Engineer: The target is an archaeal transcriptional regulator of the ArsR family, possibly just one domain of it: MSENMCGSETFDGIPEVPDEVGGMVERAGGIDKIVRGLPSEDVLTEKCQIFAALSSSVRLRIMYILAGADLCPSAIKVLTGMSESRISYHLDILEGAGLVKHGPWRRWRIYSLTEEGRAFMYASERSDANAI

The starting antibody Fv, numbered sequentially along each chain, is: VH: DVQLQESGPSLVKPSQTLSLTCSVTGDSISKGLWSWIRKFPGNRLEYMGYVDDYGETEYNPSLKSRISITRDTSKNQYYLDLNSVTTEDTATYYCANLLKDYWGQGTLVTVSA VL: DIVLTQSPATLSVTPGNSVSLSCRASQSVYNFLHWYQQKSHESPRLLIKYANKLESGIPSRFSGSGSGTDFTLSINSVETEDFGMYFCQQVLTDNPTFGGGTKLEIK

The two are predicted to dock like this:
């Protein structure tokens, strides 16, 4: 029971895989643990919403800008050259996807990345650095 | 209180230009996305486009060859010009700011010979 | 363009009963869908943003659900002021298309 083969019946209905793959499945705690670790359909749907919100060069640029500093829409306007109303439109989309949030600071409305937004930017920035 | 009011002719002949004005009171159009939307007979709504803070526009691709949206911030008005109209352009035309959920009352424009 | 198909075209209901209005998109719009109400002789009014976020001032008998291609607007215990047209709008793309509308009328 300690070894599996690809292309033949395995016990518990697990398909035959190369020995290396079978060993990886066992080190992960077996098929049942892997399946229990899968995200729910609701979680997968939320992630798809995030990717849809990020499928825009404008919104990605706003995300990179906010990764560097928390900013009001007026500051983002200066950094992008876009109208403040177009920026507010894109910030609303990003906020609807849970990637940005806003709050008061003195007399300004300040936008910042959420923890989810920062996590995406951290992964993106590491990918950019590895490409060099 | 913010009010949007459409004005212009209610009857336009085919091949002419349909021209409408939206007069805004209670808020400045110098900021915002100021849109035109139309409702056809049979209640179908169509987004037409907007003009932004810089006077730059985004248009529905199906209308892009014949639509123009402009503004005059000193009058607090923005405008729709739709060239080369046909009877299929008969609709109730609304000015709107969708982000703020501001809408005008709508004006019926009939295109007829 | 993303086509939104609303069904039924007309829905007759006795006040006090509950209804569900359907909006189906030709491709996934994720949660980027808004719902509007337009009563006779009035301008449209935003009810729900992003599939399920009820706008301020809208009665709690209104709710939205769904994602991807299938969306539902529900009205629990319909009141006489609820009769009129209901439109869905996708806001995923730069051309935010509307559905064909559902007329809610008294039975």
């Amino acid at each position: 029971m300690s070894e599996n083969m690809c292309g033949s019946e395995t016990f518990d209905g697990i398909p035959e895989v190369p020995d290396e793959v079978g060993g990886m499945v066992e080190r992960a705690g077996g098929i049942d643990k892997i399946v229990r670790g899968l995200p729910s359909e609701d979680v997968l749907t939320e992630k798809c919403q995030i990717f849809a919100a990020l499928s825009s060069s404008v919104r990605l640029r706003i995300m990179y800008i906010l990764a560097g500093a928390d900013l009001c829409p007026s500051a983002i306007k200066v950094l992008t050259g876009m109208s403040e109303s177009r920026i507010s439109y894109h910030l609303d989309i990003l906020e609807g996807a849970g990637l940005v949030k806003h709050g008061p600071w003195r007399r300004w409305r300040i936008y910042s990345l959420t923890e989810e937004g920062r996590a995406f930017m951290y992964a993106s920035e590491r990918s950019d650095a590895n490409a060099i | 209180d913010v009010q949007l009011q459409e004005s212009g002719p209610s009857l336009v002949k085919p091949s002419q230009t349909l021209s409408l004005t939206c007069s805004v009171t209670g808020d400045s159009i110098s900021k915002g996305l100021w849109s035109w939307i139309r409702k056809f007979p049979g209640n179908r709504l169509e987004y037409m486009g907007y003009v932004d803070d810089y006077g730059e526009t985004e248009y529905n691709p199906s209308l892009k060859s014949r639509i123009s949206i402009t503004r005059d911030t000193s009058k607090n008005q923005y405008y729709l010009d739709l060239n080369s109209v046909t009877t299929e352009d008969t609709a109730t035309y609304y000015c709107a700011n969708l982000l703020k959920d501001y809408w005008g009352q709508g004006t019926l424009v009939t295109v007829s010979a | 363009d993303i086509v939104l198909t609303q069904s039924p075209a007309t829905l007759s209901v006795t006040p006090g009963n509950s209804v569900s209005l359907s909006c189906r998109a030709s491709q996934s719009v994720y949660n980027f869908l808004h719902w509007y109400q337009q009563k006779s002789h009035e301008s449209p009014r935003l009810l729900i943003k992003y599939a399920n976020k009820l706008e301020s001032g809208i009665p709690s008998r209104f709710s939205g659900s769904g994602s991807g291609t299938d969306f539902t607007l529900s009205i629990n215990s319909v009141e006489t002021e609820d009769f009129g047209m209901y439109f869905c709008q996708q806001v995923l793309t730069d051309n935010p298309t509307f559905g064909g509308g559902t007329k809610l009328e008294i039975k």

Analyst: Every structure and every change in binding here is a prediction, and none is a measurement.

Engineer: What does heavy-chain G32S with light-chain V91I+T93S do?

Analyst: The G32 backbone hydrogen-bonds to target S85, while V91 and T93 only graze target Y89. Predicted affinity decreases. No reliable pose emerges, so the loss cannot be traced to any one mutation.

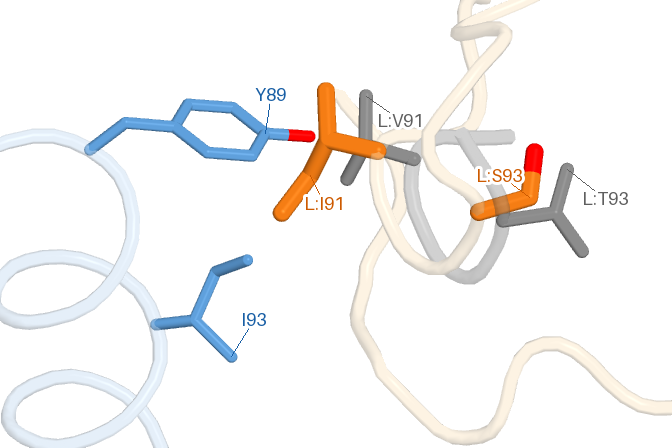
Light-chain V91I+T93S near target Y89 and I93, with old side chains gray, new ones orange and target residues blue. Throughout, dashed lines are the polar contacts of just the one model drawn; the description keeps to bonds found in a majority of the models.

Engineer: And light-chain Y30N+V91T?

Analyst: Y30, in CDR-L1, lies against target C48, Q49 and A52, and V91 brushes target Y89. The pair is predicted to be damaging. Its pose is uncertain, though losing the aromatic ring's packing without compensation might contribute.

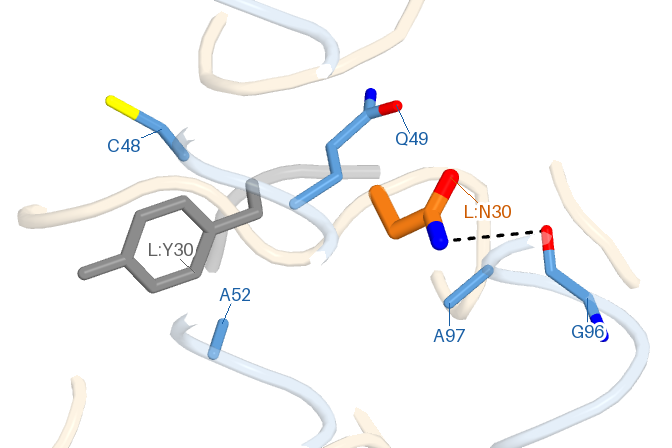
Light-chain Y30N beside target C48, Q49 and A52.

Engineer: How about heavy-chain D53Y with light-chain F32G?

Analyst: D53, in CDR-H2, rests on target S83 and S85 and hydrogen-bonds to S85 and the E84 and S85 backbone. F32 covers target A53 and I93. This mutant is predicted to destabilize the complex. It has no dependable pose, but replacing a compact hydrogen-bond acceptor and removing a hydrophobic ring could each be costly.

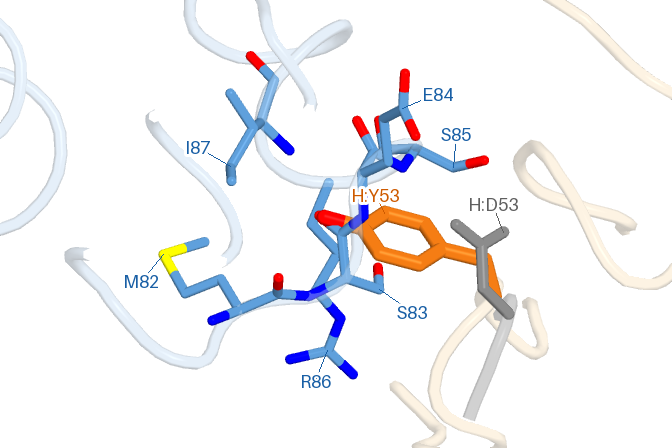
Heavy-chain D53Y overlaid on the starting pose, near target S83, E84 and S85.

Engineer: What about heavy-chain Y54D with light-chain Y30N+D94E?

Analyst: Y54 packs against target K77, M82 and S83, and Y30 against target C48, Q49 and A52. D94, in CDR-L3, has no lasting contact. Predicted affinity increases, making this the current lead.

D54 forms a salt bridge with target K77 and still touches S83. N30 sits against target Q49 and hydrogen-bonds to its backbone. E94, one methylene longer than aspartate, reaches the target's R86 for a salt bridge, H90 for a hydrogen bond and Y89 for packing. The light-chain V91 and L92 backbones gain bonds to target Y89 and R59, respectively, although heavy-chain D52 lets go of target R86. Better charge pairing probably helps, but no mutation can take the credit alone.

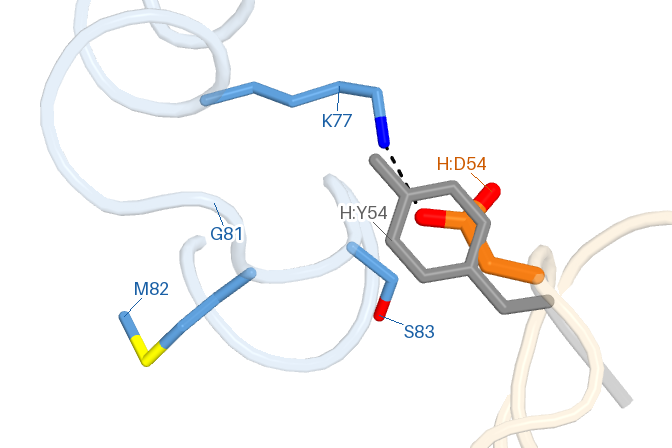
Heavy-chain Y54D among target K77, M82 and S83.

Engineer: What happens with heavy-chain D52Y?

Analyst: D52 nestles against target S83 and hydrogen-bonds to it. The mutation is predicted to be severely damaging. No convincing pose remains, and I infer that a large neutral ring cannot stand in for a small carboxylate here.

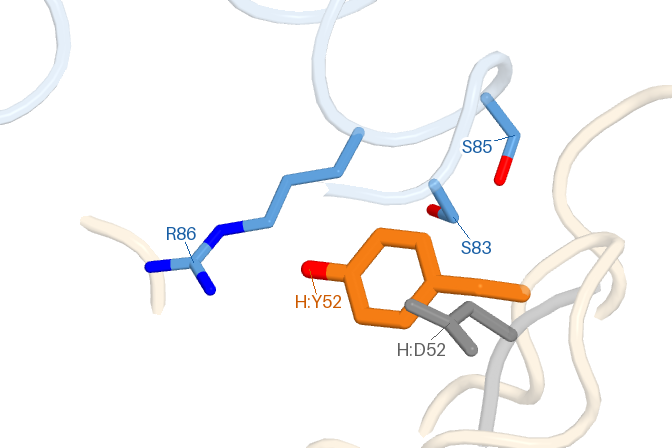
Heavy-chain D52Y near target S83, S85 and R86.

Engineer: And light-chain S28N?

Analyst: S28, in CDR-L1, only skims target C48 and A52. The change is predicted to be advantageous and joins the current lead. N28 packs against target Q49 and A52, and the light-chain L92 backbone adds a hydrogen bond to target Y89. The longer side chain may close a small gap.

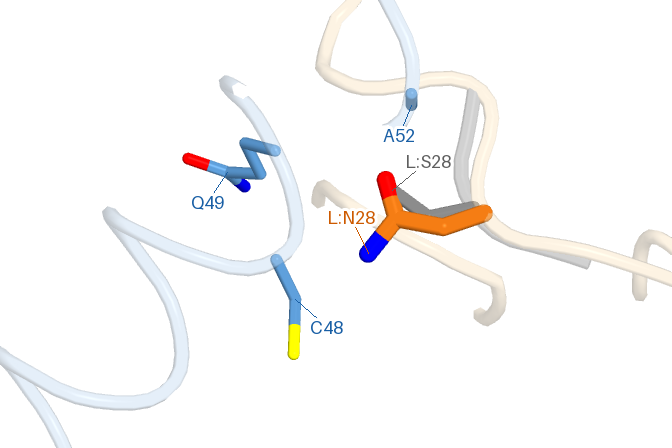
Light-chain S28N beside target C48, Q49 and A52.

Engineer: How does heavy-chain D53S with light-chain N30T+L92M fare?

Analyst: D53 hydrogen-bonds to target S85, and N30 to the backbone of target Q49. L92 touches target A52, with backbone bonds to target R59 and Y89. Predicted affinity decreases sharply. The pose is unresolved; serine and threonine may be too short to preserve the hydrogen bonds, but methionine could also be responsible.

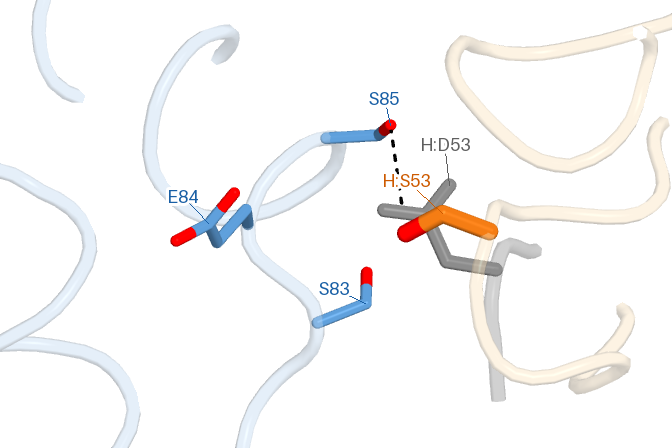
Heavy-chain D53S near target S83, E84 and S85.

Engineer: What of heavy-chain G32R with light-chain L92Y?

Analyst: G32 binds target S85 through its backbone, while L92 contacts target A52, R59 and Y89. Together the mutations are predicted to destabilize the complex greatly. There is no trustworthy pose. Tyrosine might crowd the target helix, or arginine's charge might be unwelcome.

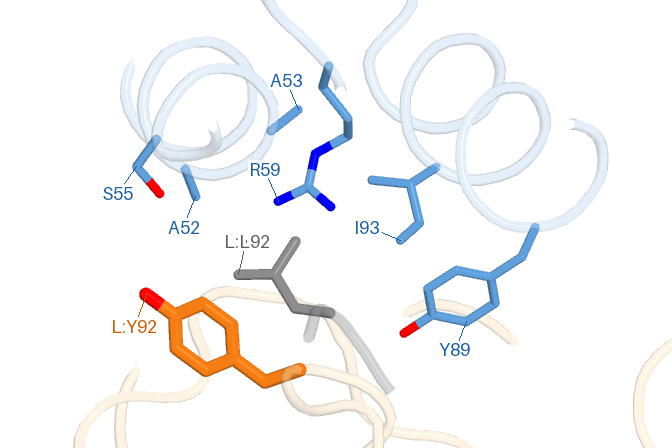
Light-chain L92Y among target A52, A53, R59 and Y89.

Engineer: And light-chain V91T+P96K?

Analyst: The V91 backbone hydrogen-bonds to target Y89, and P96 has no persistent contact. This pair is predicted to stabilize the complex, so both enter the current lead. T91 keeps the backbone bond and K96 packs against target Y89, although light-chain N28 and S67 lose contact with target Q49. Lysine's long aliphatic stem may suit the ring, but its contribution isn't isolated. V91T and Y30N, unfavorable together earlier, now both belong to the current lead, so their surroundings seem to matter.

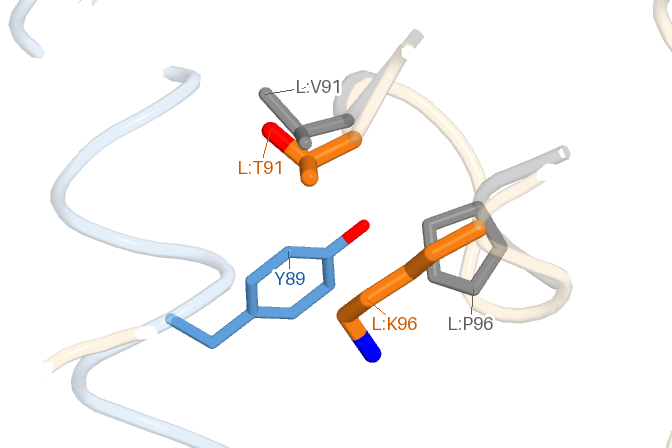
Light-chain V91T+P96K around target Y89.

Engineer: What does light-chain N30Y+T91I+E94D do?

Analyst: N30 and T91 hydrogen-bond to target Q49 and Y89, respectively, and E94 engages target R86, Y89 and H90. Predicted affinity falls steeply. The pose shifts: Y30 lies on target C48 and A52, I91 scarcely reaches Y89, and D94 has no stable partner. Heavy-chain D52 regains its salt bridge to target R86, but heavy-chain E58 loses its own. New heavy-chain packing on target Y89 apparently cannot replace the light chain's polar network.

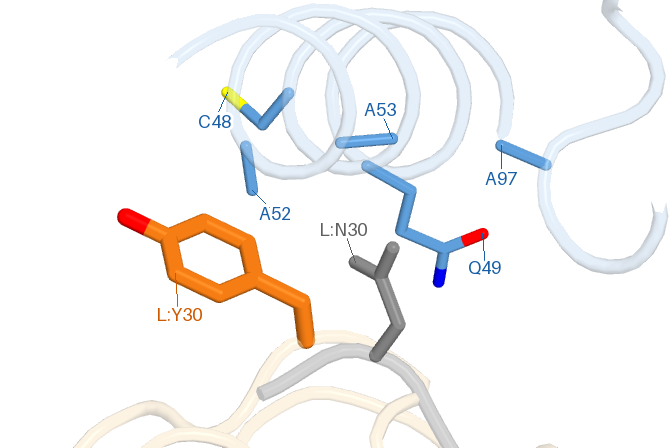
Light-chain N30Y beside target C48, Q49 and A52.

Engineer: How about heavy-chain D52R+E58Y?

Analyst: D52 hydrogen-bonds to target S83, and E58 forms a salt bridge with target R86. This mutant is predicted to be highly damaging. The antibody adopts a different pose, with R52 against target A28, bonded to its backbone, and Y58 lacking a steady contact. Removing two acids and adding a positive charge near target R86 probably spoils the original site.

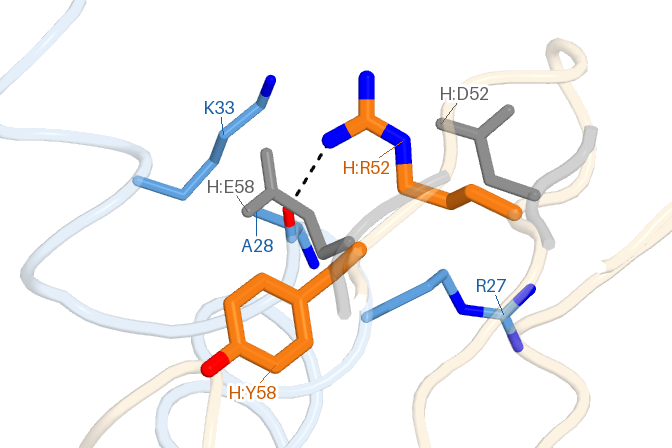
Heavy-chain D52R+E58Y, with the two binders superimposed, near target R27, A28 and K33.

Engineer: And heavy-chain D54S with light-chain F32L+L92F?

Analyst: D54 pairs with target K77, F32 rests on target D92 and I93, and L92 contacts target A52, R59 and Y89. A large decrease in affinity is predicted, and the pose cannot be placed with confidence. Serine cannot form the salt bridge, and swapping leucine and phenylalanine may upset the packing, but these effects are inseparable here.

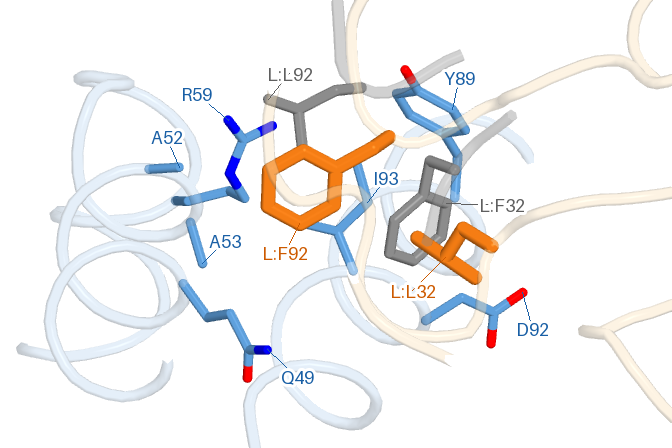
Light-chain F32L+L92F among target A52, R59, Y89, D92 and I93.

Engineer: What about light-chain N30H alone?

Analyst: N30 lies against target Q49 and hydrogen-bonds to its backbone. The mutation is predicted to destabilize the complex markedly. H30 touches target A52 instead and loses that bond, as tyrosine did. In this background, asparagine's amide seems to offer a geometry the rings cannot match.

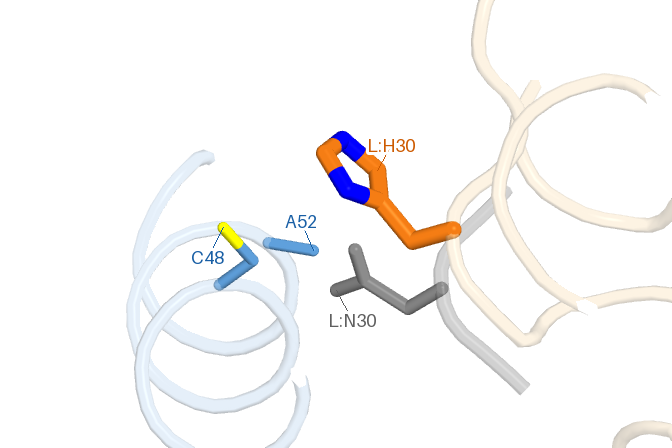
Light-chain N30H, with the two binders superimposed, near target C48 and A52.

Engineer: And heavy-chain E56D?

Analyst: E56 is in CDR-H2 but has no consistent target contact. The change is predicted to be tolerated, with no clear gain, so the current lead stays. D56 makes no steady contact either, which probably explains the indifference, although heavy-chain D53 loses a hydrogen bond that the current lead makes to the target E84 backbone.

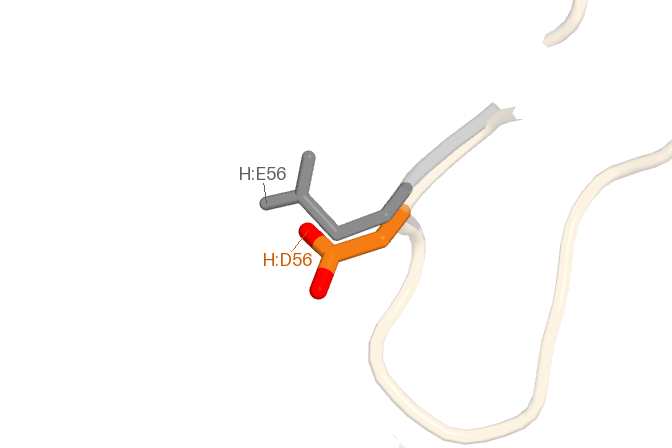
Heavy-chain E56D, with no target residue close enough to draw.

Engineer: What does heavy-chain G32M with light-chain N28F do?

Analyst: The G32 backbone bonds to target S85, and N28 touches target A52. Predicted affinity is essentially unchanged, and the current lead stands. M32 keeps the backbone bond, while F28 settles against target C48 and Q49. Both positions seem able to accept bulk, so size at heavy-chain 32 is unlikely by itself to explain the earlier losses.

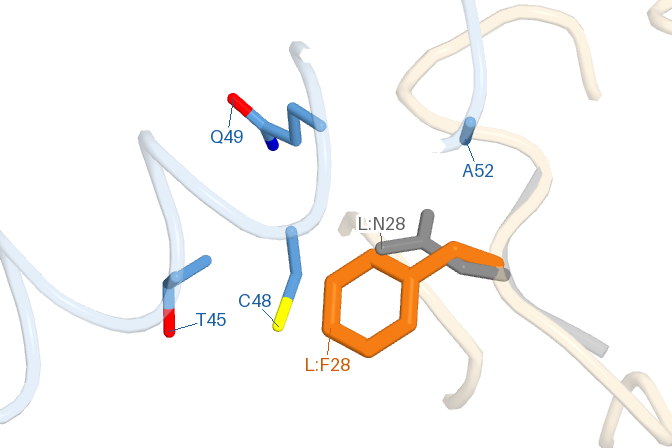
Light-chain N28F beside target T45, C48, Q49 and A52.

Engineer: Which design comes out best overall?

Analyst: The one carrying heavy-chain Y54D and light-chain S28N+Y30N+V91T+D94E+P96K. Its predicted affinity is far higher than the starting antibody's, and its interface is modelled with confidence: VH: DVQLQESGPSLVKPSQTLSLTCSVTGDSISKGLWSWIRKFPGNRLEYMGYVDDDGETEYNPSLKSRISITRDTSKNQYYLDLNSVTTEDTATYYCANLLKDYWGQGTLVTVSA VL: DIVLTQSPATLSVTPGNSVSLSCRASQNVNNFLHWYQQKSHESPRLLIKYANKLESGIPSRFSGSGSGTDFTLSINSVETEDFGMYFCQQTLTENKTFGGGTKLEIK

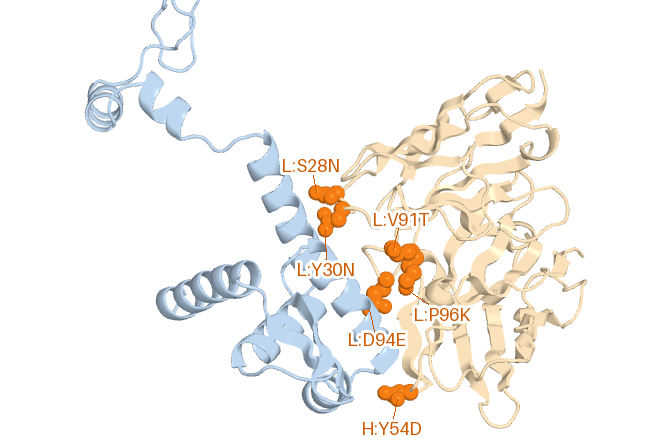
The whole final complex, with the target pale blue, the binder pale orange and side chains that differ from the start as orange spheres.

Engineer: So what does this target want from a binder?

Analyst: The predictions favor acids in CDR-H2: heavy-chain D52 and D53 hydrogen-bonding around target S83 to S85, D54 pairing with target K77, and E58 with target R86. On the light chain, they favor glutamate at 94, long enough to reach target R86 and H90, and asparagine at 30 for the target Q49 backbone. Light-chain T91, L92 and T93 hold target Y89 through backbone bonds, with K96 packed against it, while light-chain F32 covers target I93 and N28 touches target A52.

They disfavor tyrosine or arginine at heavy-chain 52, rings at light-chain 30 once the polar network is in place, and combinations that remove those acids, shorten light-chain E94 or replace light-chain F32 or L92. Heavy-chain 32 and 56 and light-chain 28 appear to allow some variation. Since most mutations come in groups, the clearest single-position evidence is for aspartate at heavy-chain 52 and asparagine at light-chain 28 and 30.